Mutating a nanobody against a Legionella protein

The target is the probable Fe(2+)-trafficking protein of Legionella pneumophila.

Target sequence: MSRTVFCCKLKQEAEGLEKQPFPGELGKKVFNEVSKQAWNMWLSHQTMLINEYRLNLIEARAREFLKEEMQKYFFGEGSEKPSGYKEIK

Starting nanobody, numbered sequentially along the chain: EVQLVESGGGLVQPGGSLTLSCAASGSTSDIEIMAWYRQAPGKKRELVAGININGNAFYMDSVKGRFTISRDNAKNSVYLQMNSLRAEDTAVYYCTAITPSWLFDPKGIYWGQGTLVTVSS

All structures and binding outcomes here are computational predictions, and none has been measured.

1. Q: What happens when the binder changes asparagine 56 to glutamine and tryptophan 102 to phenylalanine? A: Predicted affinity is higher than at the start, and this mutant becomes the current lead. Gln56 keeps the hydrogen bond to target Ser44 but leaves Thr47. The smaller Phe102 stays against target Leu57 and Arg63, gives up Gln46 and Leu66, and adds a backbone hydrogen bond to Arg63. Binder Ile53 now meets target Leu43, and the backbone of binder Leu103 bonds to target Lys67. Either mutation could be responsible.

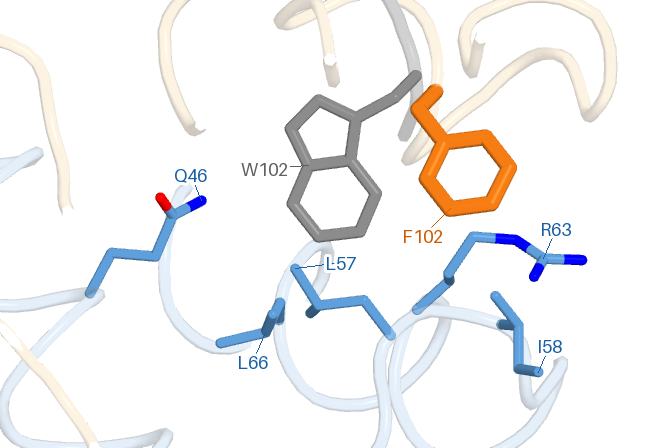
Tryptophan 102 to phenylalanine near target Gln46, Leu57 and Arg63, with the old side chain gray, the new one orange and target residues blue. These views use one predicted model apiece and draw its polar contacts as dashes; the text follows the consensus of the predictions, so the two can differ.

2. Q: What comes of mutating asparagine 52 to glutamate and asparagine 54 to serine? A: Predicted affinity is far lower than the current lead's. Binder Asn52 hydrogen-bonds to target Thr47 and the Leu43 backbone, whereas Glu52 only rests against Leu43. Ser54 loses what were faint contacts. The likelier cause is glutamate, which cannot donate hydrogen bonds as an amide does.

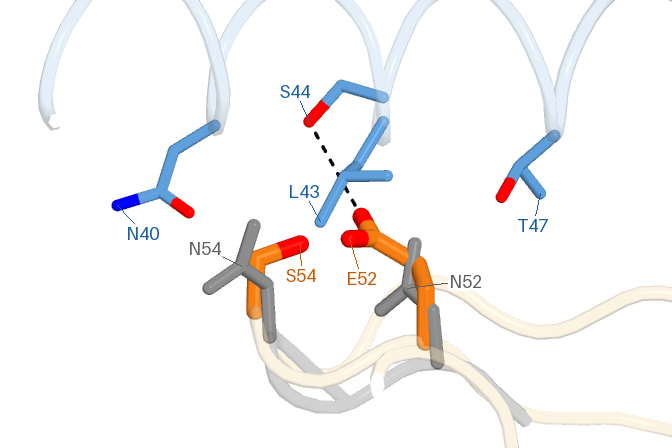
Asparagine 52 to glutamate and asparagine 54 to serine, with target Asn40, Leu43, Ser44 and Thr47.

3. Q: How does serine 29 to tyrosine fare? A: Predicted affinity is about the same, so serine stays. Binder Ser29 has no lasting target contact, while Tyr29 reaches target Lys19. Leaning on a flexible lysine may simply be worth little.

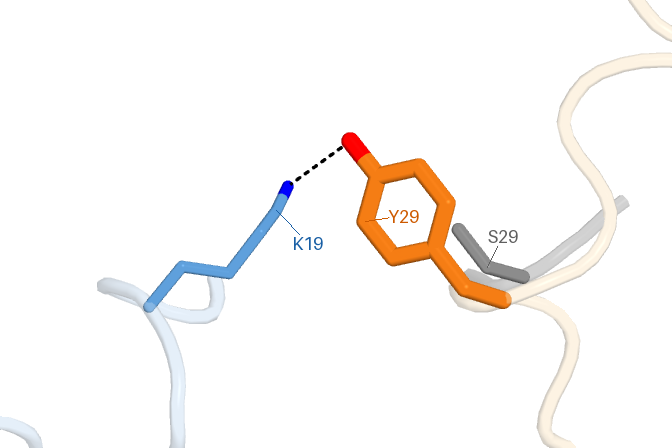
Serine 29 to tyrosine beside target Lys19.

4. Q: What about asparagine 54 to threonine, phenylalanine 58 to isoleucine and phenylalanine 102 to aspartate? A: This mutant has much lower predicted affinity. It cannot be placed reliably on the target, so its contacts are unknown. In the current lead, Phe58 covers target Ile50, and Phe102 lies against target Leu57 and Arg63. Removing both rings and bringing a charge near leucine plausibly spoils that hydrophobic fit.

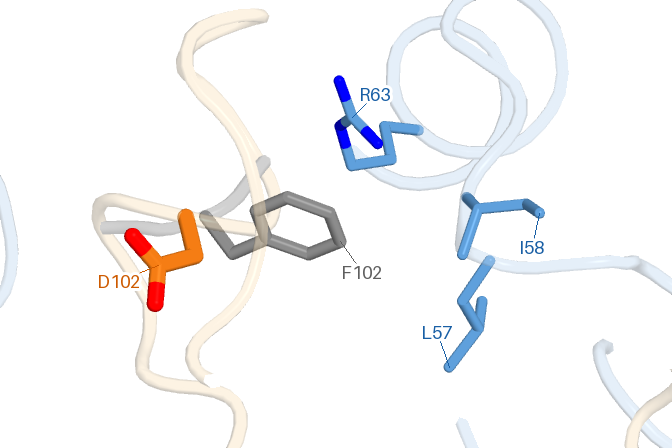
Phenylalanine 102 to aspartate, with target Leu57, Ile58 and Arg63.

5. Q: What follows from glutamate 32 to aspartate with glycine 108 to serine? A: Predicted affinity is lower. Binder Glu32 touches target Leu43 and hydrogen-bonds to Trp39, but the shorter Asp32 reaches only Leu43. Binder Ile53 and Pro100 also lose target Leu43 and Pro21, respectively. Position 108 stays off the target, though replacing glycine could alter the CDR3 loop.

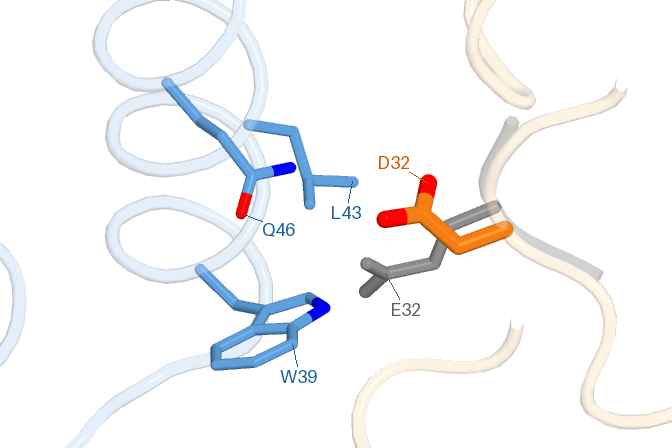
Glutamate 32 to aspartate near target Trp39, Leu43 and Gln46.

6. Q: And glutamate 32 to aspartate with glutamine 56 to glycine and isoleucine 109 to phenylalanine? A: The combination lowers predicted affinity. Asp32 again loses target Trp39, and Gly56 has no side chain to bond with target Ser44. Phe109 extends from target Ile58 to Leu57 as well, apparently without making up the difference.

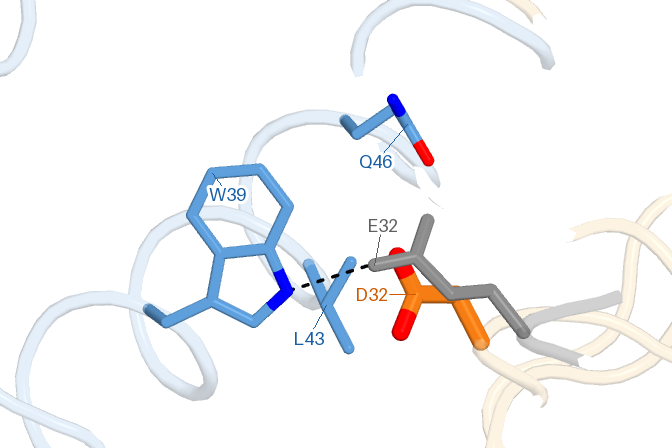
Glutamate 32 to aspartate, shown with target Trp39, Leu43 and Gln46.

7. Q: What do phenylalanine 58 to tyrosine, isoleucine 98 to methionine and phenylalanine 102 to tyrosine do together? A: They leave predicted affinity essentially unchanged and are not adopted. Both tyrosines preserve the ring contacts, and Tyr102 adds a hydrogen bond to target Gln46. Met98 settles against target Leu57, which isoleucine only grazes, while binder Leu103 loses its backbone bond to target Lys67. Gains and losses may cancel.

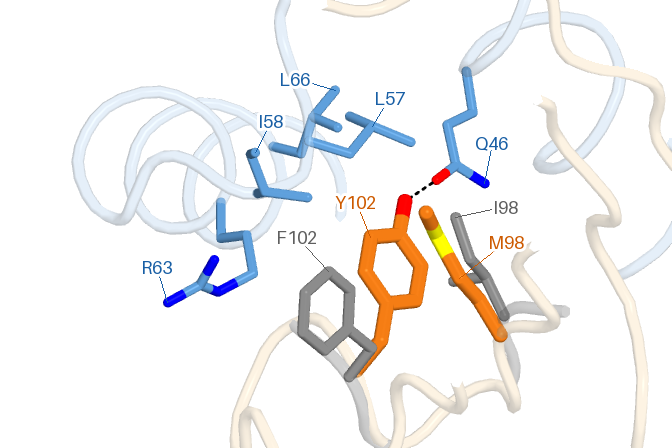
Phenylalanine 102 to tyrosine and isoleucine 98 to methionine, with target Gln46, Leu57 and Arg63.

8. Q: How does the binder respond to isoleucine 53 to leucine and phenylalanine 102 to glutamine? A: Its predicted affinity is lower. Leu53 still meets target Leu43, but Gln102 leaves target Leu57 and only brushes Arg63. Binder Leu103 picks up contacts with both, yet loses its bond to target Lys67, as binder Tyr37 does with target Asn56. A flexible amide is probably a poor substitute for the ring.

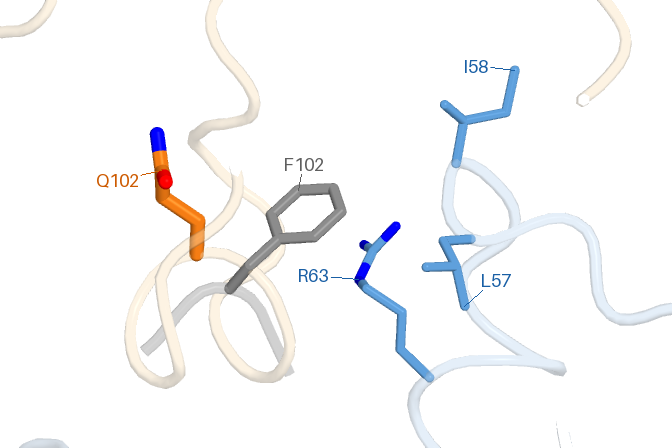
Phenylalanine 102 to glutamine near target Leu57, Ile58 and Arg63.

9. Q: What is the effect of alanine 57 to proline? A: Predicted affinity hardly moves, and alanine is retained. The backbone of binder Ala57 hydrogen-bonds to target Asn51, whereas Pro57 only skims target Thr47 and Asn51. Binder Ile53 and Leu103 also lose contacts, so the contacts do not explain this tolerance.

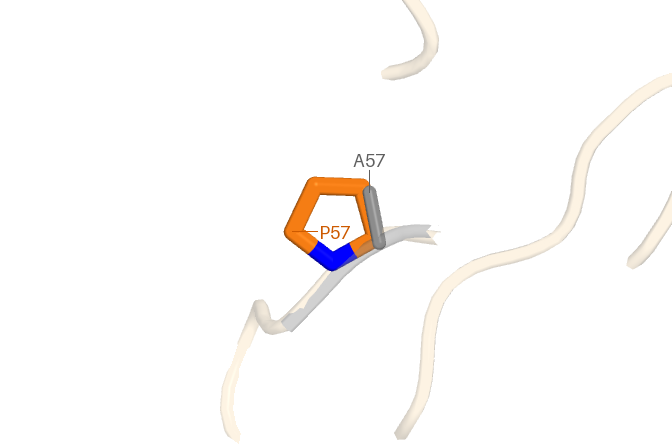
Alanine 57 to proline, with no target residue near enough to draw.

10. Q: Where do serine 29 to threonine and isoleucine 33 to arginine leave the design? A: Predicted affinity ends up lower. Thr29, like serine, stays clear of the target. Ile33 lies loosely by target Gln46, Ile50 and Leu57, and Arg33 forms a hydrogen bond to Gln46. However, binder Asn52 loses its bond to the target Leu43 backbone, and binder Phe102 its bond to target Arg63. The long, charged arginine may crowd its neighbours.

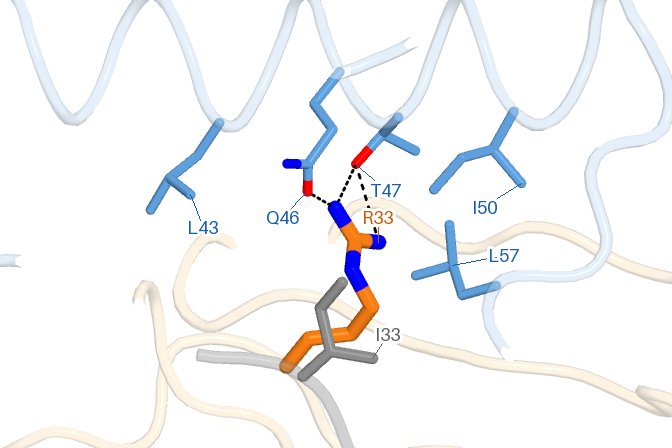
Isoleucine 33 to arginine among target Leu43, Gln46, Ile50 and Leu57.

11. Q: What does aspartate 30 to tyrosine do? A: Predicted affinity holds level, and the current lead stands. A salt bridge with target Lys19 gives way to a hydrogen bond and packing with the same lysine, alongside some shifts elsewhere. The two ways of engaging Lys19 seem comparable.

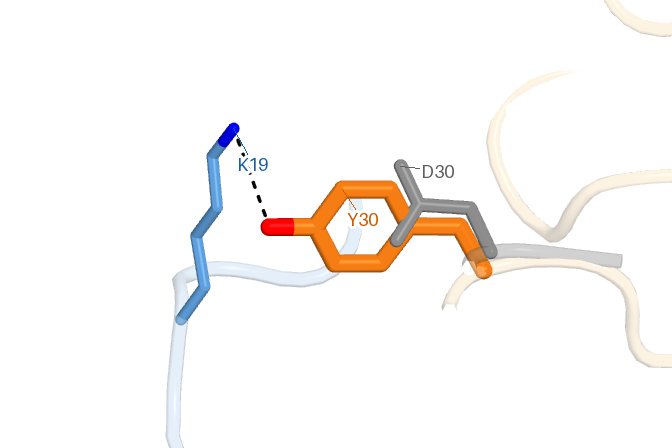
Aspartate 30 to tyrosine beside target Lys19.

12. Q: How does asparagine 54 to leucine fare? A: Predicted affinity is higher, making this mutant the current lead. Binder Asn54, in CDR2, makes only glancing contact with target Asn40, Leu43 and Ser44, while Leu54 sits against Asn40. Leucine probably covers this helix surface better and costs less to strip of water. Even a polar target residue offers a surface for packing.

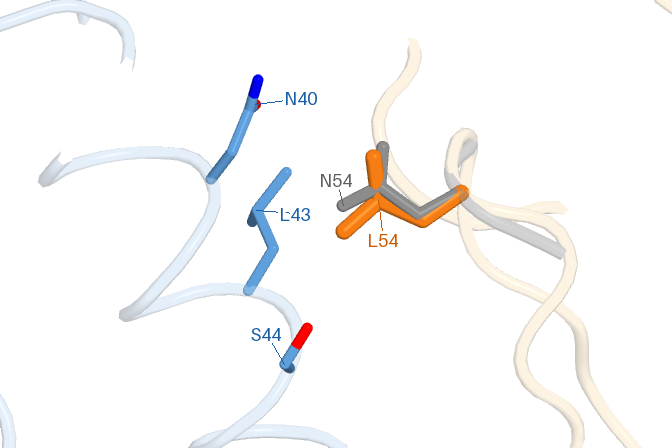
Asparagine 54 to leucine near target Asn40, Leu43 and Ser44.

13. Q: What happens with glutamine 56 to asparagine and phenylalanine 102 to tryptophan, the starting residues? A: Predicted affinity is lower than that of the current lead. Binder Asn56 adds contact with target Thr47, Trp102 reaches target Gln46, and binder Phe58 regains target Leu57. Position 102 also trades its backbone bond with target Arg63 for a bond to the Leu57 backbone. That trade may matter, but the contacts give no clear explanation.

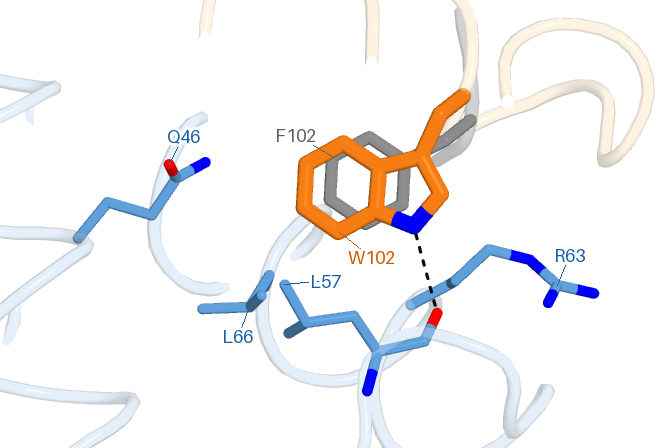
Phenylalanine 102 to tryptophan, with target Gln46, Leu57, Arg63 and Leu66.

14. Q: What about isoleucine 33 to histidine with leucine 54 to tyrosine? A: The pair gives far lower predicted affinity. His33 gains a hydrogen bond to target Gln46 and Tyr54 gains one to target Asn40, but binder Tyr37 loses its bond to target Asn56. The bulkier rings may disturb how the binder sits, although the contacts hardly account for so large a drop.

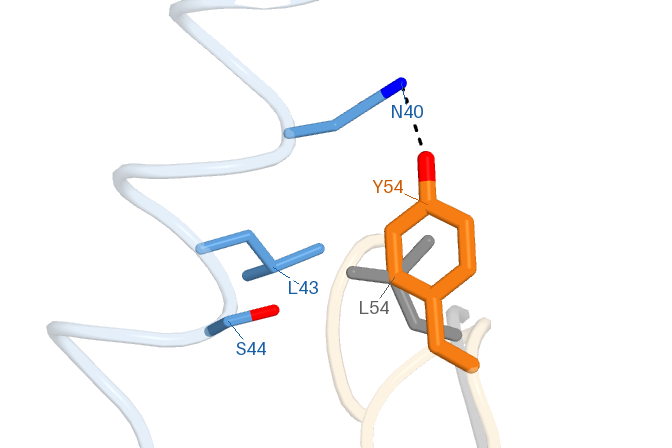
Leucine 54 to tyrosine near target Asn40, Leu43 and Ser44.

15. Q: What results from glutamate 32 to aspartate, asparagine 52 to arginine and leucine 54 to serine? A: Predicted affinity is sharply lower. Arg52 hydrogen-bonds to target Gln46, Thr47 and the Leu43 backbone, but Asp32 loses target Gln46 and Ser54 leaves target Asn40. Binder Tyr37, Ile53 and Phe102 lose contacts too. Making room for arginine may cost more than its bonds return, though any of the mutations could contribute.

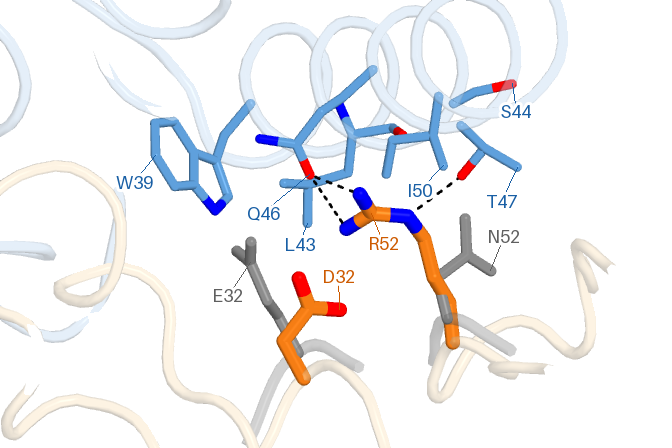
Asparagine 52 to arginine and glutamate 32 to aspartate, with target Trp39, Leu43, Gln46 and Thr47.

16. Q: How do leucine 54 to glycine and alanine 57 to proline work out? A: Together they lower predicted affinity. Gly54 gives up target Asn40, and Pro57 loses the backbone bond to target Asn51. Since proline alone is neutral in mutant 9, the missing leucine is the likelier cause.

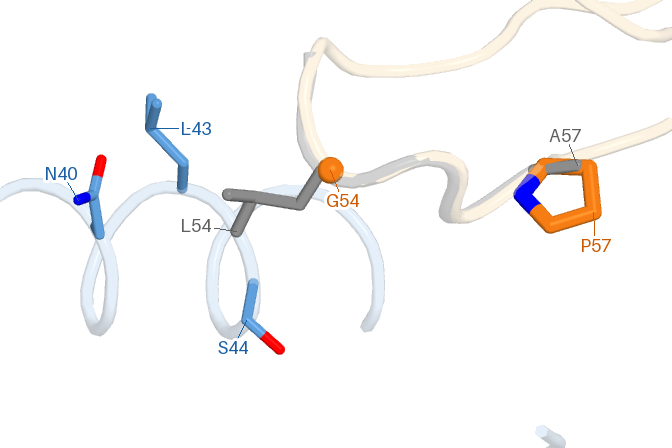
Alanine 57 to proline and leucine 54 to glycine, with target Asn40, Leu43 and Ser44.

17. Q: What comes of glutamate 32 to isoleucine, isoleucine 98 to methionine and aspartate 105 to serine? A: Predicted affinity is higher, and all three pass into the current lead. Ile32 keeps contact with target Leu43 while dropping a hydrogen bond to Gln46. Met98 closes in on target Leu57, and binder Leu54 now also meets target Ser44. Position 105 has no stable contact before or after. Nonpolar side chains plausibly suit these target leucines, but removing negative charge may also help, and no single mutation can be credited.

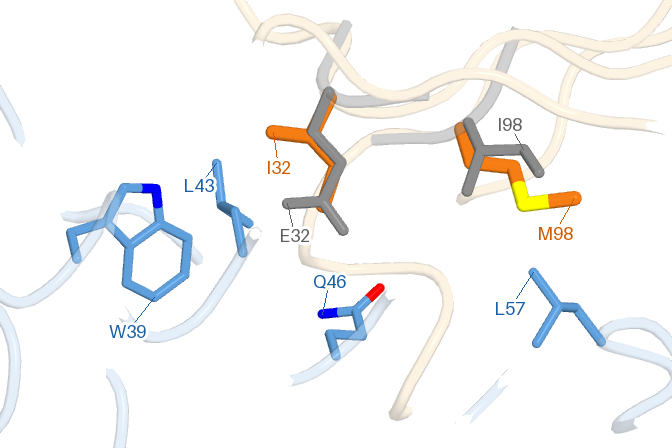
Glutamate 32 to isoleucine and isoleucine 98 to methionine, with target Trp39, Leu43, Gln46 and Leu57.

18. Q: What is the effect of glutamine 56 to asparagine with alanine 57 to proline? A: Predicted affinity is similar to the current lead's, so neither is kept. Binder Asn56 still bonds to target Ser44 and touches Thr47, and Pro57 here retains a backbone bond to target Asn51, although packing around Ser44 loosens. This tolerance hints that position 102 drives the changes in mutants 1 and 13.

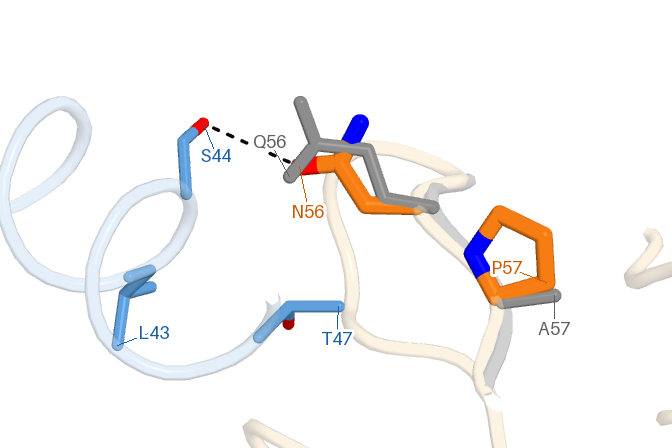
Glutamine 56 to asparagine and alanine 57 to proline, with target Leu43, Ser44 and Thr47.

19. Q: What does asparagine 52 to leucine do? A: It makes predicted affinity far lower. Leu52 touches target Leu43 but cannot form asparagine's hydrogen bonds to that residue's backbone and to target Thr47. Binder Ile53 and Leu54 also slip from target Leu43 and Ser44, respectively. As leucine is similar in size, the amide's bonds appear to hold this part of CDR2 in place.

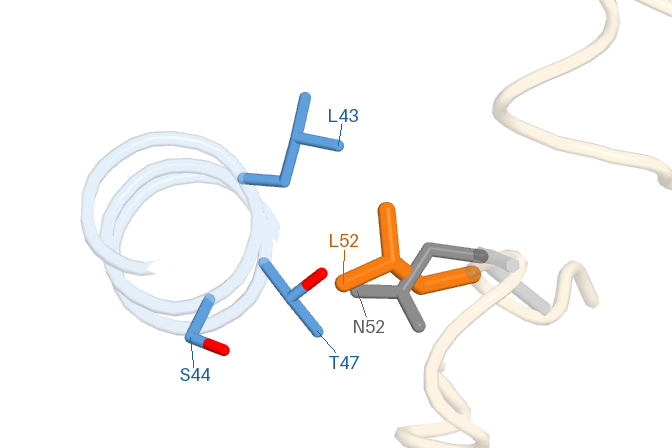
Asparagine 52 to leucine near target Leu43, Ser44 and Thr47.

The best design overall is mutant 17, whose predicted affinity is far higher than the start's and whose interface is confidently modelled. It carries Ile32, Leu54, Gln56, Met98, Phe102 and Ser105.

Final sequence: EVQLVESGGGLVQPGGSLTLSCAASGSTSDIIIMAWYRQAPGKKRELVAGINILGQAFYMDSVKGRFTISRDNAKNSVYLQMNSLRAEDTAVYYCTAMTPSFLFSPKGIYWGQGTLVTVSS

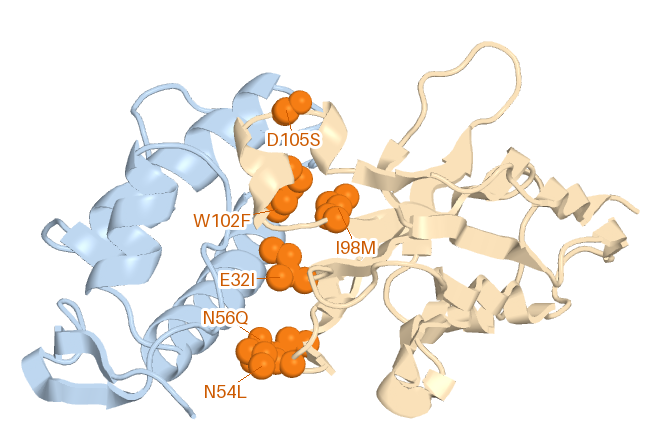
The whole final complex, with the target pale blue, the binder pale orange and side chains that differ from the start as orange spheres.

Along the target helix bearing Asn40, Leu43, Ser44 and Thr47, the predictions favor a compact polar anchor with nonpolar neighbours. Binder Asn52 is that anchor, Leu54 helps on its own, and Ile32 and Ile53 flank target Leu43. Either amide seems to serve at binder position 56. Around target Leu57 and Arg63, they favor a single aromatic ring at binder position 102, with Met98 and an aromatic residue at 58 also meeting Leu57.

The modelled interface also rests on positions never mutated here: binder Tyr37 and Trp111 at target Ile58, binder Asp61 paired with target Arg54, and the nonpolar CDR3 residues Pro100, Leu103 and Phe104. Binder positions 29, 30 and 57 tolerate the single mutations tried.

The predictions argue most clearly against replacing binder Asn52. On evidence from combined mutations, they also disfavor aspartate or glutamine at 102, arginine or histidine at 33, aspartate at 32, and glycine at 54 or 56. An added hydrogen bond is no guarantee of higher predicted affinity, especially when existing ones are lost along the way.